The binder covers a surface of the target where a charged helix lies beside exposed strand residues and the loops that follow them. The target is a methyltransferase family protein from Actinomycetes, possibly a single domain of it, and the binder is a nanobody. Every structure and every gain or loss in binding here is a computed prediction, with no measurement to confirm it.

Target sequence: MQPAHAEAGAIRGRVLDAGCGTGEHTLMAAGLGLDATGIDLASRALRTAEDKARVRGRTARFLRYDARELATFSEQFDTALDCGLFHVLGGEVRTAYVAGLRTVLRSGRRCFLLCISDRERGDWGTVHRASRSDVEAAFSDGWRIDSVEPSAIHLIGDPGHVEAWLVALTRT

Starting nanobody: EVQLVESGGGLVQAGGSLRLSCAASGSISGIYFAGWYRQAPGKQRVVVASINSNNFSIYSNSVKGRFTISRDNAKNTVYLQMNSLKPEDTAVYYCWLEDDDDDDYWGQGTQVTVSS

Backbone model:
């Protein structure tokens, strides 16, 4: 996934990639010279991310940590990235996650989020497709929604992409 | 066949220290990832500390500055040094590790009780 709407100046300072997978966005931030940390529960993905970091000559931290317990995370960040984590969470778990994101960002700092949109017609299992209003409801307290724009999640295989929302948020 | 054996738990007064050890019995290919978790009475198991393959560690905010996770790959052992213990630290502590072959293991837990 490419943060096409997050220009180089928009991603700043210490970066948290929540649900980083194989680390593409963590490593993108590291390539900009930023202090980047990726967290995920999938150990195999983190190992791949570390290999990619080594091959690309980039320094980033990849840690096994449950993003659903992010409120307990002992560090704070200037930018948070969510590329596909929000849409696998629902109910109270999603609420706890959004609160955790708020605790690890300082006031005025931003989160950039990419989630499967309600415009997507494919079957993606347990993924929660989000309407624009679902996003607005999830971030209604303690956040300012800066933008919600149509975007895509790009896949290596077939079908090649998934309809998505690119959401820019500021912690208030 | 592989078992994680926690040791070092027990009863301690507030302000005291304990060092937990988690040793792998049997043959593992090494320690790739490791962590300590705890479960207080009536609560869910939560992360206390995590350490990656490059010895970067992260802590829950409740223990940062008081607890230190470490590992000794030559001994296939993970440690948790717990200083300045508080009654709130009372819990069963579990170690978890993942070996170099992507197999993971949990310990059976060791009780830590901190009296006021």
């Amino acid at each position: 996934m490419q943060p096409a709407h997050a220009e180089a100046g928009a991603i700043r300072g210490r970066v948290l990639d929540a649900g980083c997978g194989t680390g593409e966005h963590t490593l993108m931030a590291a390539g900009l010279g930023l202090d980047a940390t990726g967290i995920d529960l999938a150990s195999r993905a983190l190992r791949t991310a570390e290999d990619k970091a080594r091959v690309r000559g980039r320094t980033a931290r990849f840690l096994r940590y449950d993003a659903r317990e992010l409120a307990t995370f002992s560090e704070q960040f200037d930018t948070a990235l969510d590329c596909g984590l929000f849409h696998v969470l629902g109910g109270e778990v999603r609420t706890a996650y959004v609160a955790g994101l708020r605790t690890v960002l300082r006031s005025g700092r931003r989160c950039f989020l990419l989630c499967i949109s309600d415009r997507e017609r494919g079957d993606w299992g347990t993924v929660h497709r989000a309407s624009r209003s679902d996003v607005e409801a999830a971030f209604s307290d303690g956040w300012r929604i800066d933008s919600v724009e149509p975007s895509a999640i790009h896949l290596i295989g077939d079908p090649g992409h998934v309809e998505a929302w690119l959401v820019a948020l500021t912690r208030t | 066949e592989v078992q994680l054996v926690e040791s070092g738990g027990g009863l301690v007064q507030a302000g005291g220290s304990l060092r937990l050890s988690c040793a792998a019995s049997g043959s593992i290919s090494g320690i790739y990832f490791a962590g300590w978790y705890r479960q207080a009475p009536g609560k869910q198991r939560v992360v206390v500390a995590s350490i990656n393959s490059n010895n970067f560690s992260i802590y829950s905010n409740s223990v940062k500055g008081r607890f230190t996770i470490s590992r000794d790959n030559a001994k296939n052992t993970v440690y948790l040094q717990m200083n300045s213990l508080k009654p709130e630290d009372t819990a069963v502590y579990y170690c978890w590790l993942e070996d170099d072959d992507d197999d993971d293991y949990w310990g059976q837990g060791t009780q830590v009780t901190v009296s006021s």

Residues are numbered sequentially along each chain, not by an antibody scheme. The nanobody's CDR1 and CDR3 face the target's helix at Ser43, Arg44, Leu46, Arg47 and Glu50. CDR2 and nearby framework residues cover the target's Arg61 to Tyr65 and Glu69 to Glu75. All swaps are in the nanobody, and each mutant is built from and compared with the reference, the best design so far.

Would you expect I58L with E98R to loosen the nanobody's hold? Yes, the predicted hold is far looser. In CDR2, Ile58 packs against the target's Leu63, Tyr65, Phe73 and Glu75, while CDR3's Glu98 hydrogen-bonds to its Ser43 and forms a salt bridge with its Arg47. The mutant has no reliable pose. An arginine facing Arg47 could be repelled, but the two effects cannot be separated here.

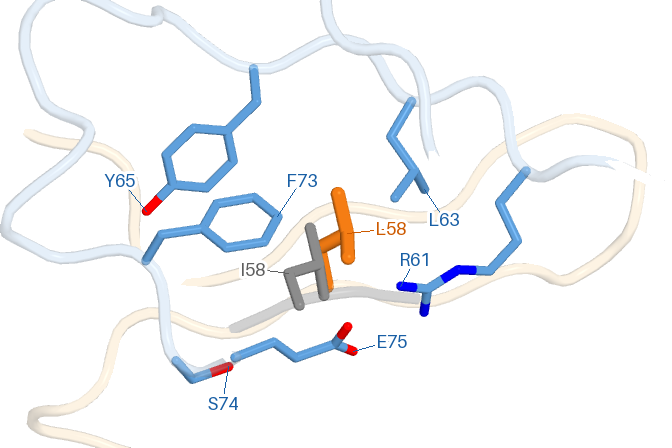
I58L overlaid on the earlier pose near the target's Leu63, Tyr65 and Phe73, with the old side chain gray, the new one orange and target residues blue. Here and below, any dashes link polar atoms that lie close in one sampled model; the text follows the consensus of the predictions, so the two can differ.

If the Y32K mutant were built, would it beat the reference? Probably not; it is predicted to fall far short. Tyr32 in CDR1 rests on the target's Arg47 and hydrogen-bonds to its Glu50. With lysine, the nanobody cannot be placed confidently, perhaps because the ring is gone and a positive charge now sits beside Arg47.

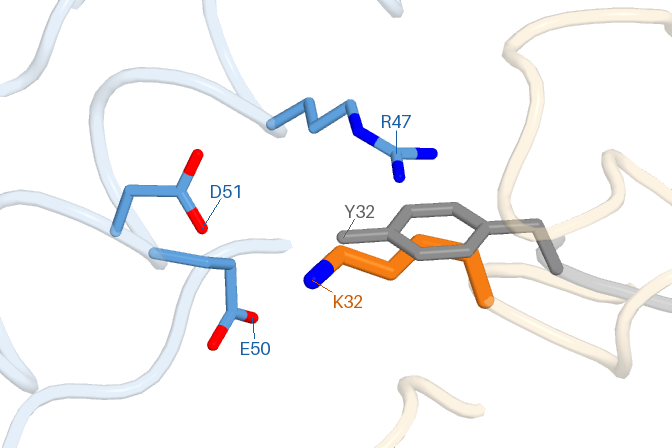
Y32K with the target's Arg47, Glu50 and Asp51.

Should Y32E with W96Q help the nanobody engage the target? No, the pair is expected to hinder it greatly. It removes both the Tyr32 ring and CDR3's Trp96, which packs on the target's Arg64. No dependable pose emerges, and either swap could be responsible.

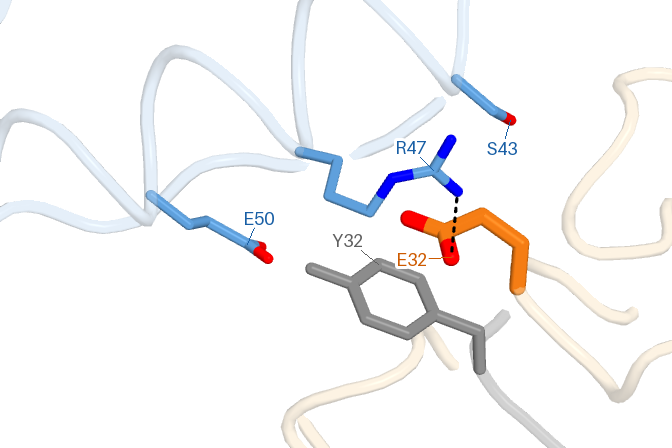
Y32E with the target's Ser43, Arg47 and Glu50.

Is N52M with D100W worth pursuing? No, its predicted binding is much worse. Asn52 in CDR2 hydrogen-bonds to the backbone of the target's Phe62 and packs on its Leu63, while CDR3's Asp100 bonds through its own backbone to the target's Arg47. The mutant's pose is uncertain. Methionine cannot reproduce the amide's hydrogen bonding, though the bulky tryptophan may also matter.

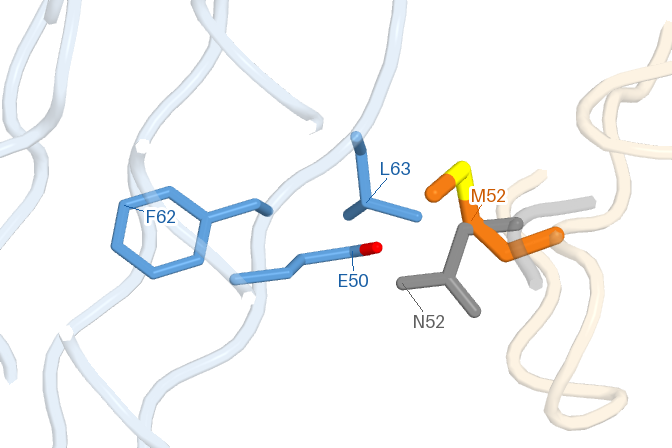
N52M overlaid on the earlier pose near the target's Glu50, Phe62 and Leu63.

True or false: Y32N weakens predicted binding. True, though less severely than lysine does. No trustworthy pose is found. Asparagine plausibly gives up the ring's packing on the target's Arg47 without offering a charge in return.

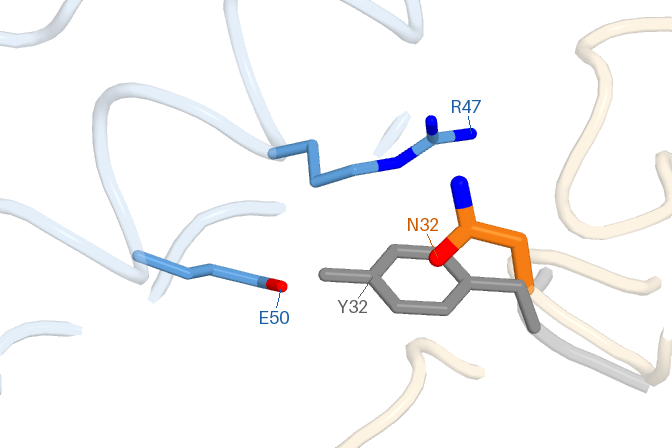
Y32N with the target's Arg47 and Glu50.

Would you expect F33Y to loosen the hold? Yes, the computed hold loosens. Phe33 in CDR1 packs against the target's Ser43 and Leu46. Tyrosine adds only a hydroxyl, yet the pose becomes uncertain, which suggests little room for an extra polar group.

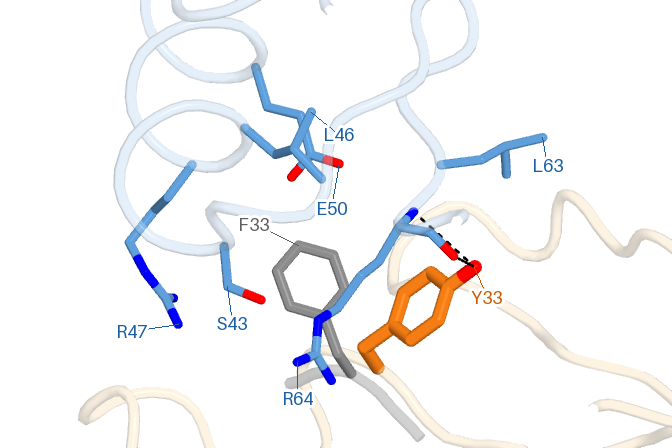
F33Y with target residues including Ser43, Leu46 and Arg47.

Would the N52D mutant, once built, outdo the reference? Probably not; predictions put it far behind. Aspartate keeps asparagine's shape, but no convincing pose results. It may fail to replace the hydrogen bond to the target's Phe62 backbone, since it cannot donate one, and it brings negative charge near the target's Glu50.

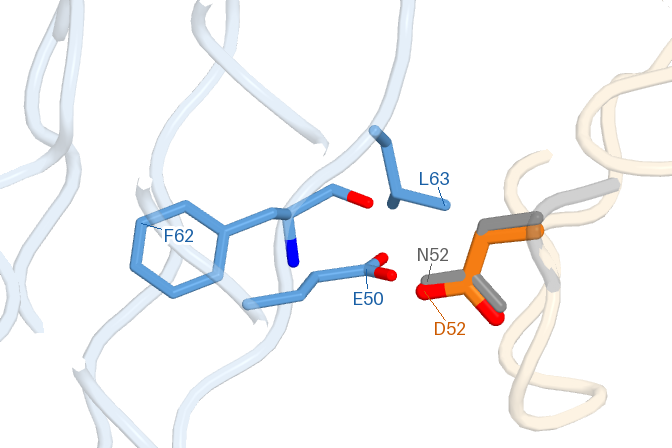
N52D with the target's Glu50, Phe62 and Leu63.

Would you expect Y32D with N54Q to help engagement? Yes, it is predicted to help, and this mutant becomes the reference. Asp32 still packs on the target's Arg47 and adds a salt bridge to it, although the hydrogen bond to Glu50 gives way to a close approach of like charges. In CDR2, Asn54 only grazes the target's Glu50, and Gln54 makes no lasting contact. The nanobody's Glu98 loses its bridge to Arg47, and its Val46 leaves the target's Glu69.

The new salt bridge is a plausible source of the gain, given how lysine and asparagine fare here. However, neither swap is tested alone, and acidic Glu32 fares badly in the company of W96Q.

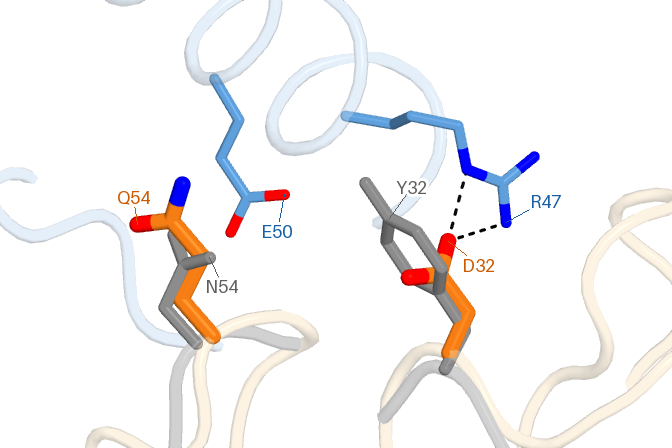
Y32D and N54Q with the target's Arg47 and Glu50.

Is I58L alone worth pursuing? No, it is modelled as binding far worse. Leucine keeps the packing on the target's Leu63, Tyr65 and Phe73 but loses Glu75. Elsewhere, the nanobody's Ser60 meets the target's Thr72, and Asp32 no longer crowds the target's Glu50. These modest shifts hardly explain so large a drop, though isoleucine's branching may fit the site better.

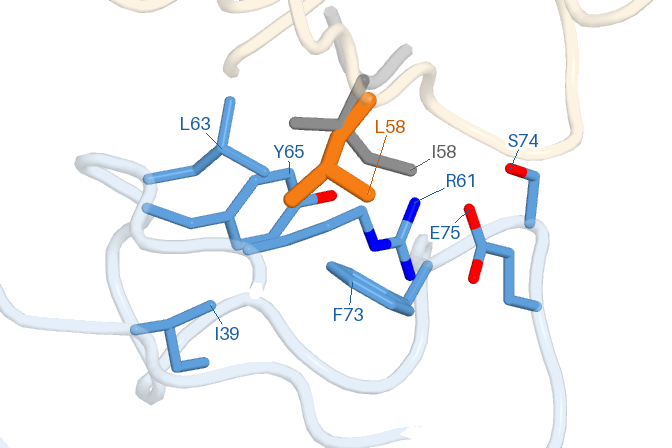
I58L with target residues including Leu63, Tyr65, Phe73 and Glu75.

True or false: N52F with D100L makes a weaker binder in the predictions. True, much weaker, and without a reliable pose. Phenylalanine cannot make Asn52's side-chain bond to the target's Phe62 backbone. Leucine could in principle keep Asp100's backbone bond to the target's Arg47, but it removes a negative charge nearby, so the blame remains shared.

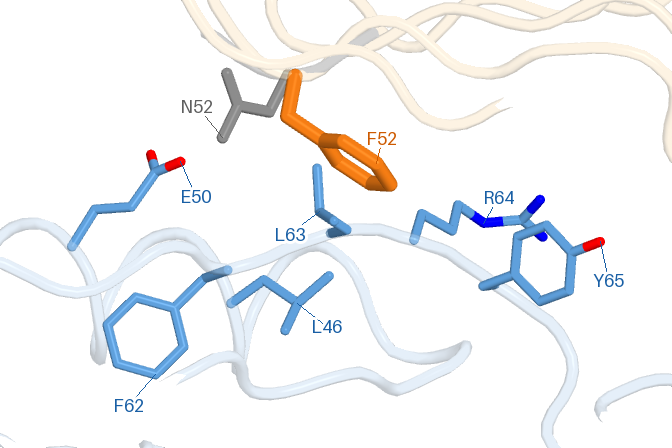
N52F overlaid on the earlier pose near target residues including Glu50, Phe62 and Leu63.

Would you expect F33L with F56Y to loosen the hold? Yes, it loosens sharply in the model. One swap removes the ring beside the target's Leu46, and the other adds a hydroxyl to CDR2's Phe56, which lies on the target's Arg61. With no secure pose, their separate effects are unknown.

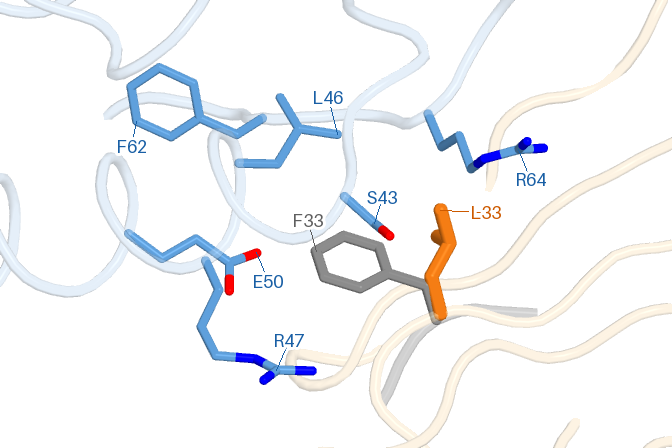
F33L overlaid on the earlier pose near target residues including Ser43, Leu46 and Arg47.

Assuming I58D with D102G were built, would it beat the reference? Probably not; it is expected to trail badly, and its pose is unresolved. Aspartate puts a charge into the largely hydrophobic site formed by the target's Leu63, Tyr65 and Phe73. Glycine removes the salt bridges from CDR3's Asp102 to the target's Arg44 and Arg47. Either could be costly.

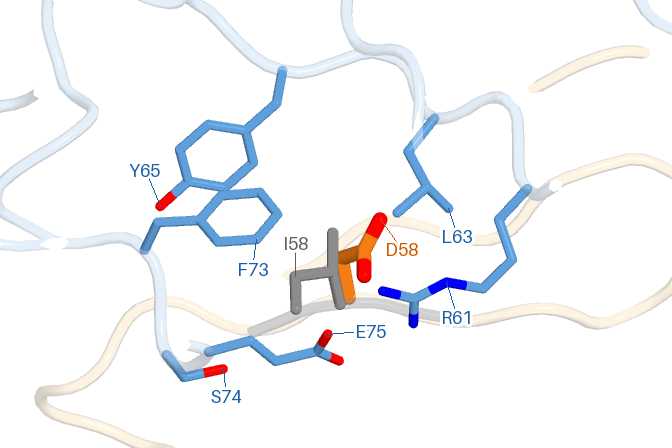
I58D overlaid on the earlier pose near the target's Leu63, Tyr65, Phe73 and Glu75.

Should D99E help the nanobody engage? Yes, predicted engagement improves, and the swap joins the reference. CDR3's Asp99 has a backbone hydrogen bond to the target's Arg47, whereas Glu99 has no persistent contact, so the benefit seems indirect. The nanobody's Asp104 gains a salt bridge to the target's Arg64, its Val47 packs on Glu69, and its Asp32 stops crowding Glu50. These gains may outweigh the hydrogen bonds lost from its Tyr37 and Glu98 to the target's Arg64 and Ser43, respectively.

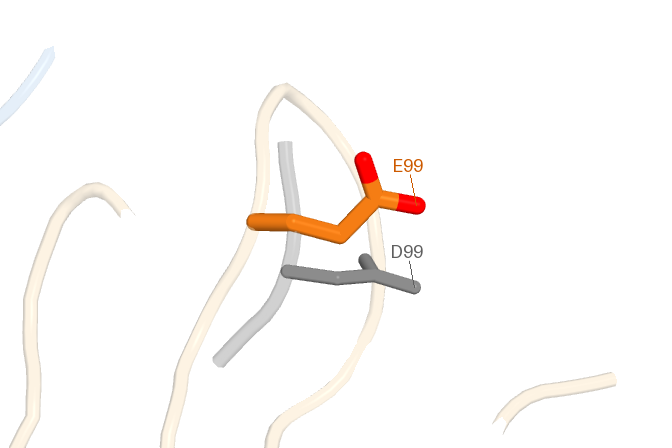
D99E, with no target residue near enough to be drawn.

Is E98D worth pursuing? Yes, its computed binding is better, and it is carried into the reference. By now Glu98 only packs on the target's Ser43. Aspartate keeps that contact and adds a salt bridge to the target's Arg47, suggesting that the shorter side chain places the charge better.

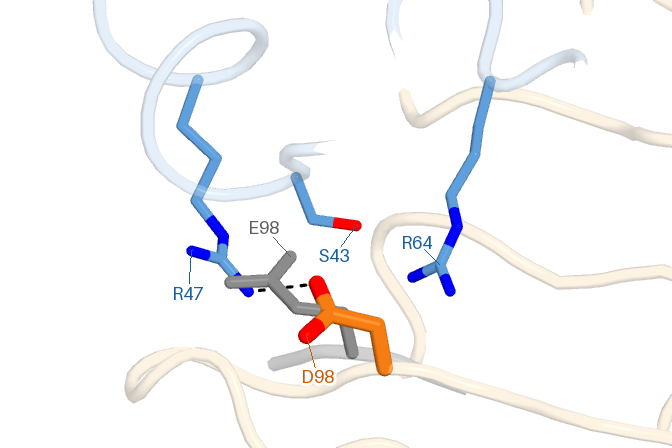
E98D with the target's Ser43, Arg47 and Arg64.

True or false: F33I lowers predicted binding. True, and by a wide margin. In this reference Phe33 packs on the target's Leu46 and Arg47, but isoleucine reaches only Leu46. The nanobody's Asp100 also loses its backbone bond to Arg47, and its Val47 no longer packs on the target's Glu69. The flat ring may help seat the nanobody against the helix.

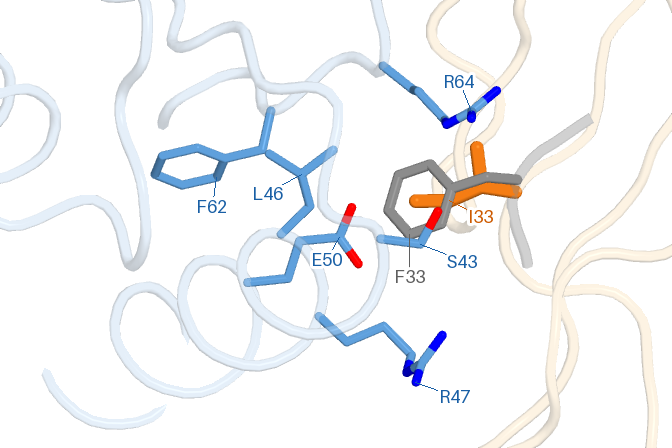
F33I with target residues including Ser43, Leu46 and Arg47.

Would you expect D102A to loosen the hold? No, the predicted hold is about the same, and the reference keeps Asp102. Alanine gives up the salt bridge to the target's Arg44 and makes no steady contact of its own. That bridge apparently contributes little, as is common for charge pairs exposed to water.

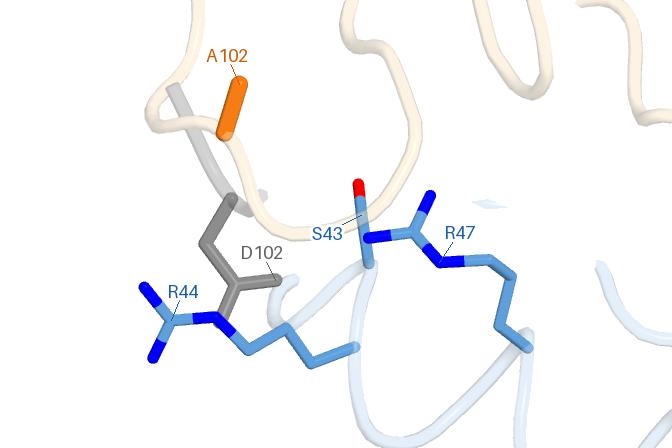
D102A with the target's Ser43, Arg44 and Arg47.

If the N52K mutant were built, would it beat the reference? Probably not; it is predicted to fall well behind. Lysine forms a salt bridge with the target's Glu50 but abandons Asn52's contacts with Phe62 and Leu63. The nanobody's Phe33 and Ser50 pick up packing on the target's strand. However, its Ser53 and Val47 lose hydrogen bonds to the target's Glu50 and Glu69, and its Asn61 no longer packs on Ser74. One new charge pair seems a poor exchange for that network.

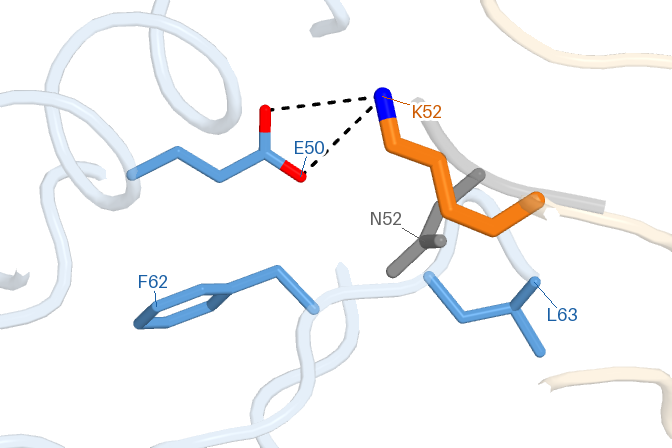
N52K with the target's Glu50, Phe62 and Leu63.

The best design carries Y32D, N54Q, E98D and D99E. It has a confidently modelled interface and is predicted to bind far better than the start.

Final nanobody: EVQLVESGGGLVQAGGSLRLSCAASGSISGIDFAGWYRQAPGKQRVVVASINSQNFSIYSNSVKGRFTISRDNAKNTVYLQMNSLKPEDTAVYYCWLDEDDDDDYWGQGTQVTVSS

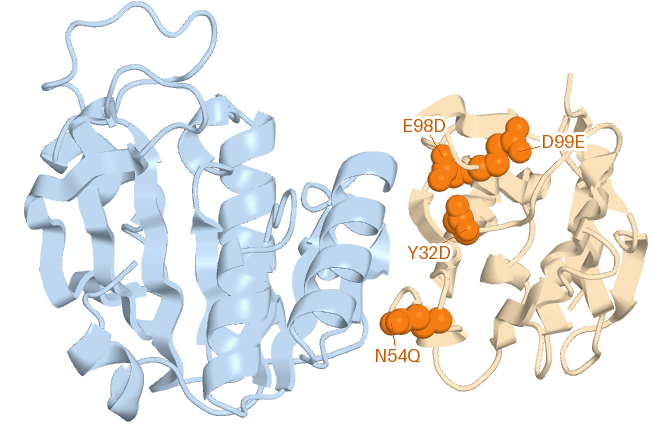
The final complex, with the target pale blue, the nanobody pale orange and the side chains changed from the start as orange spheres.

On the target's helix, the predictions favor short acidic side chains around Arg47, supplied by the nanobody's Asp32 and Asp98, along with phenylalanine at position 33 against Leu46 and Arg47. Glutamate is preferred to aspartate at position 99, apparently indirectly, while the bridge to the target's Arg44 looks dispensable.

Along the strand and loops, they favor the nanobody's Asn52 for its bond to the target's Phe62 backbone, and Ile58 against Leu63, Tyr65, Phe73 and Glu75. The model also keeps the nanobody's Trp96 and Asp104 on the target's Arg64, its Phe56 on Arg61, and its Val47, Tyr59 and Asn61 bonded to the loop and short helix from Glu69 to Ser74, though none of these is tested alone.

The predictions argue against positive charge facing the target's Arg47 and against replacing the nanobody's Phe33, Asn52 or Ile58, where even close chemical relatives lower computed binding.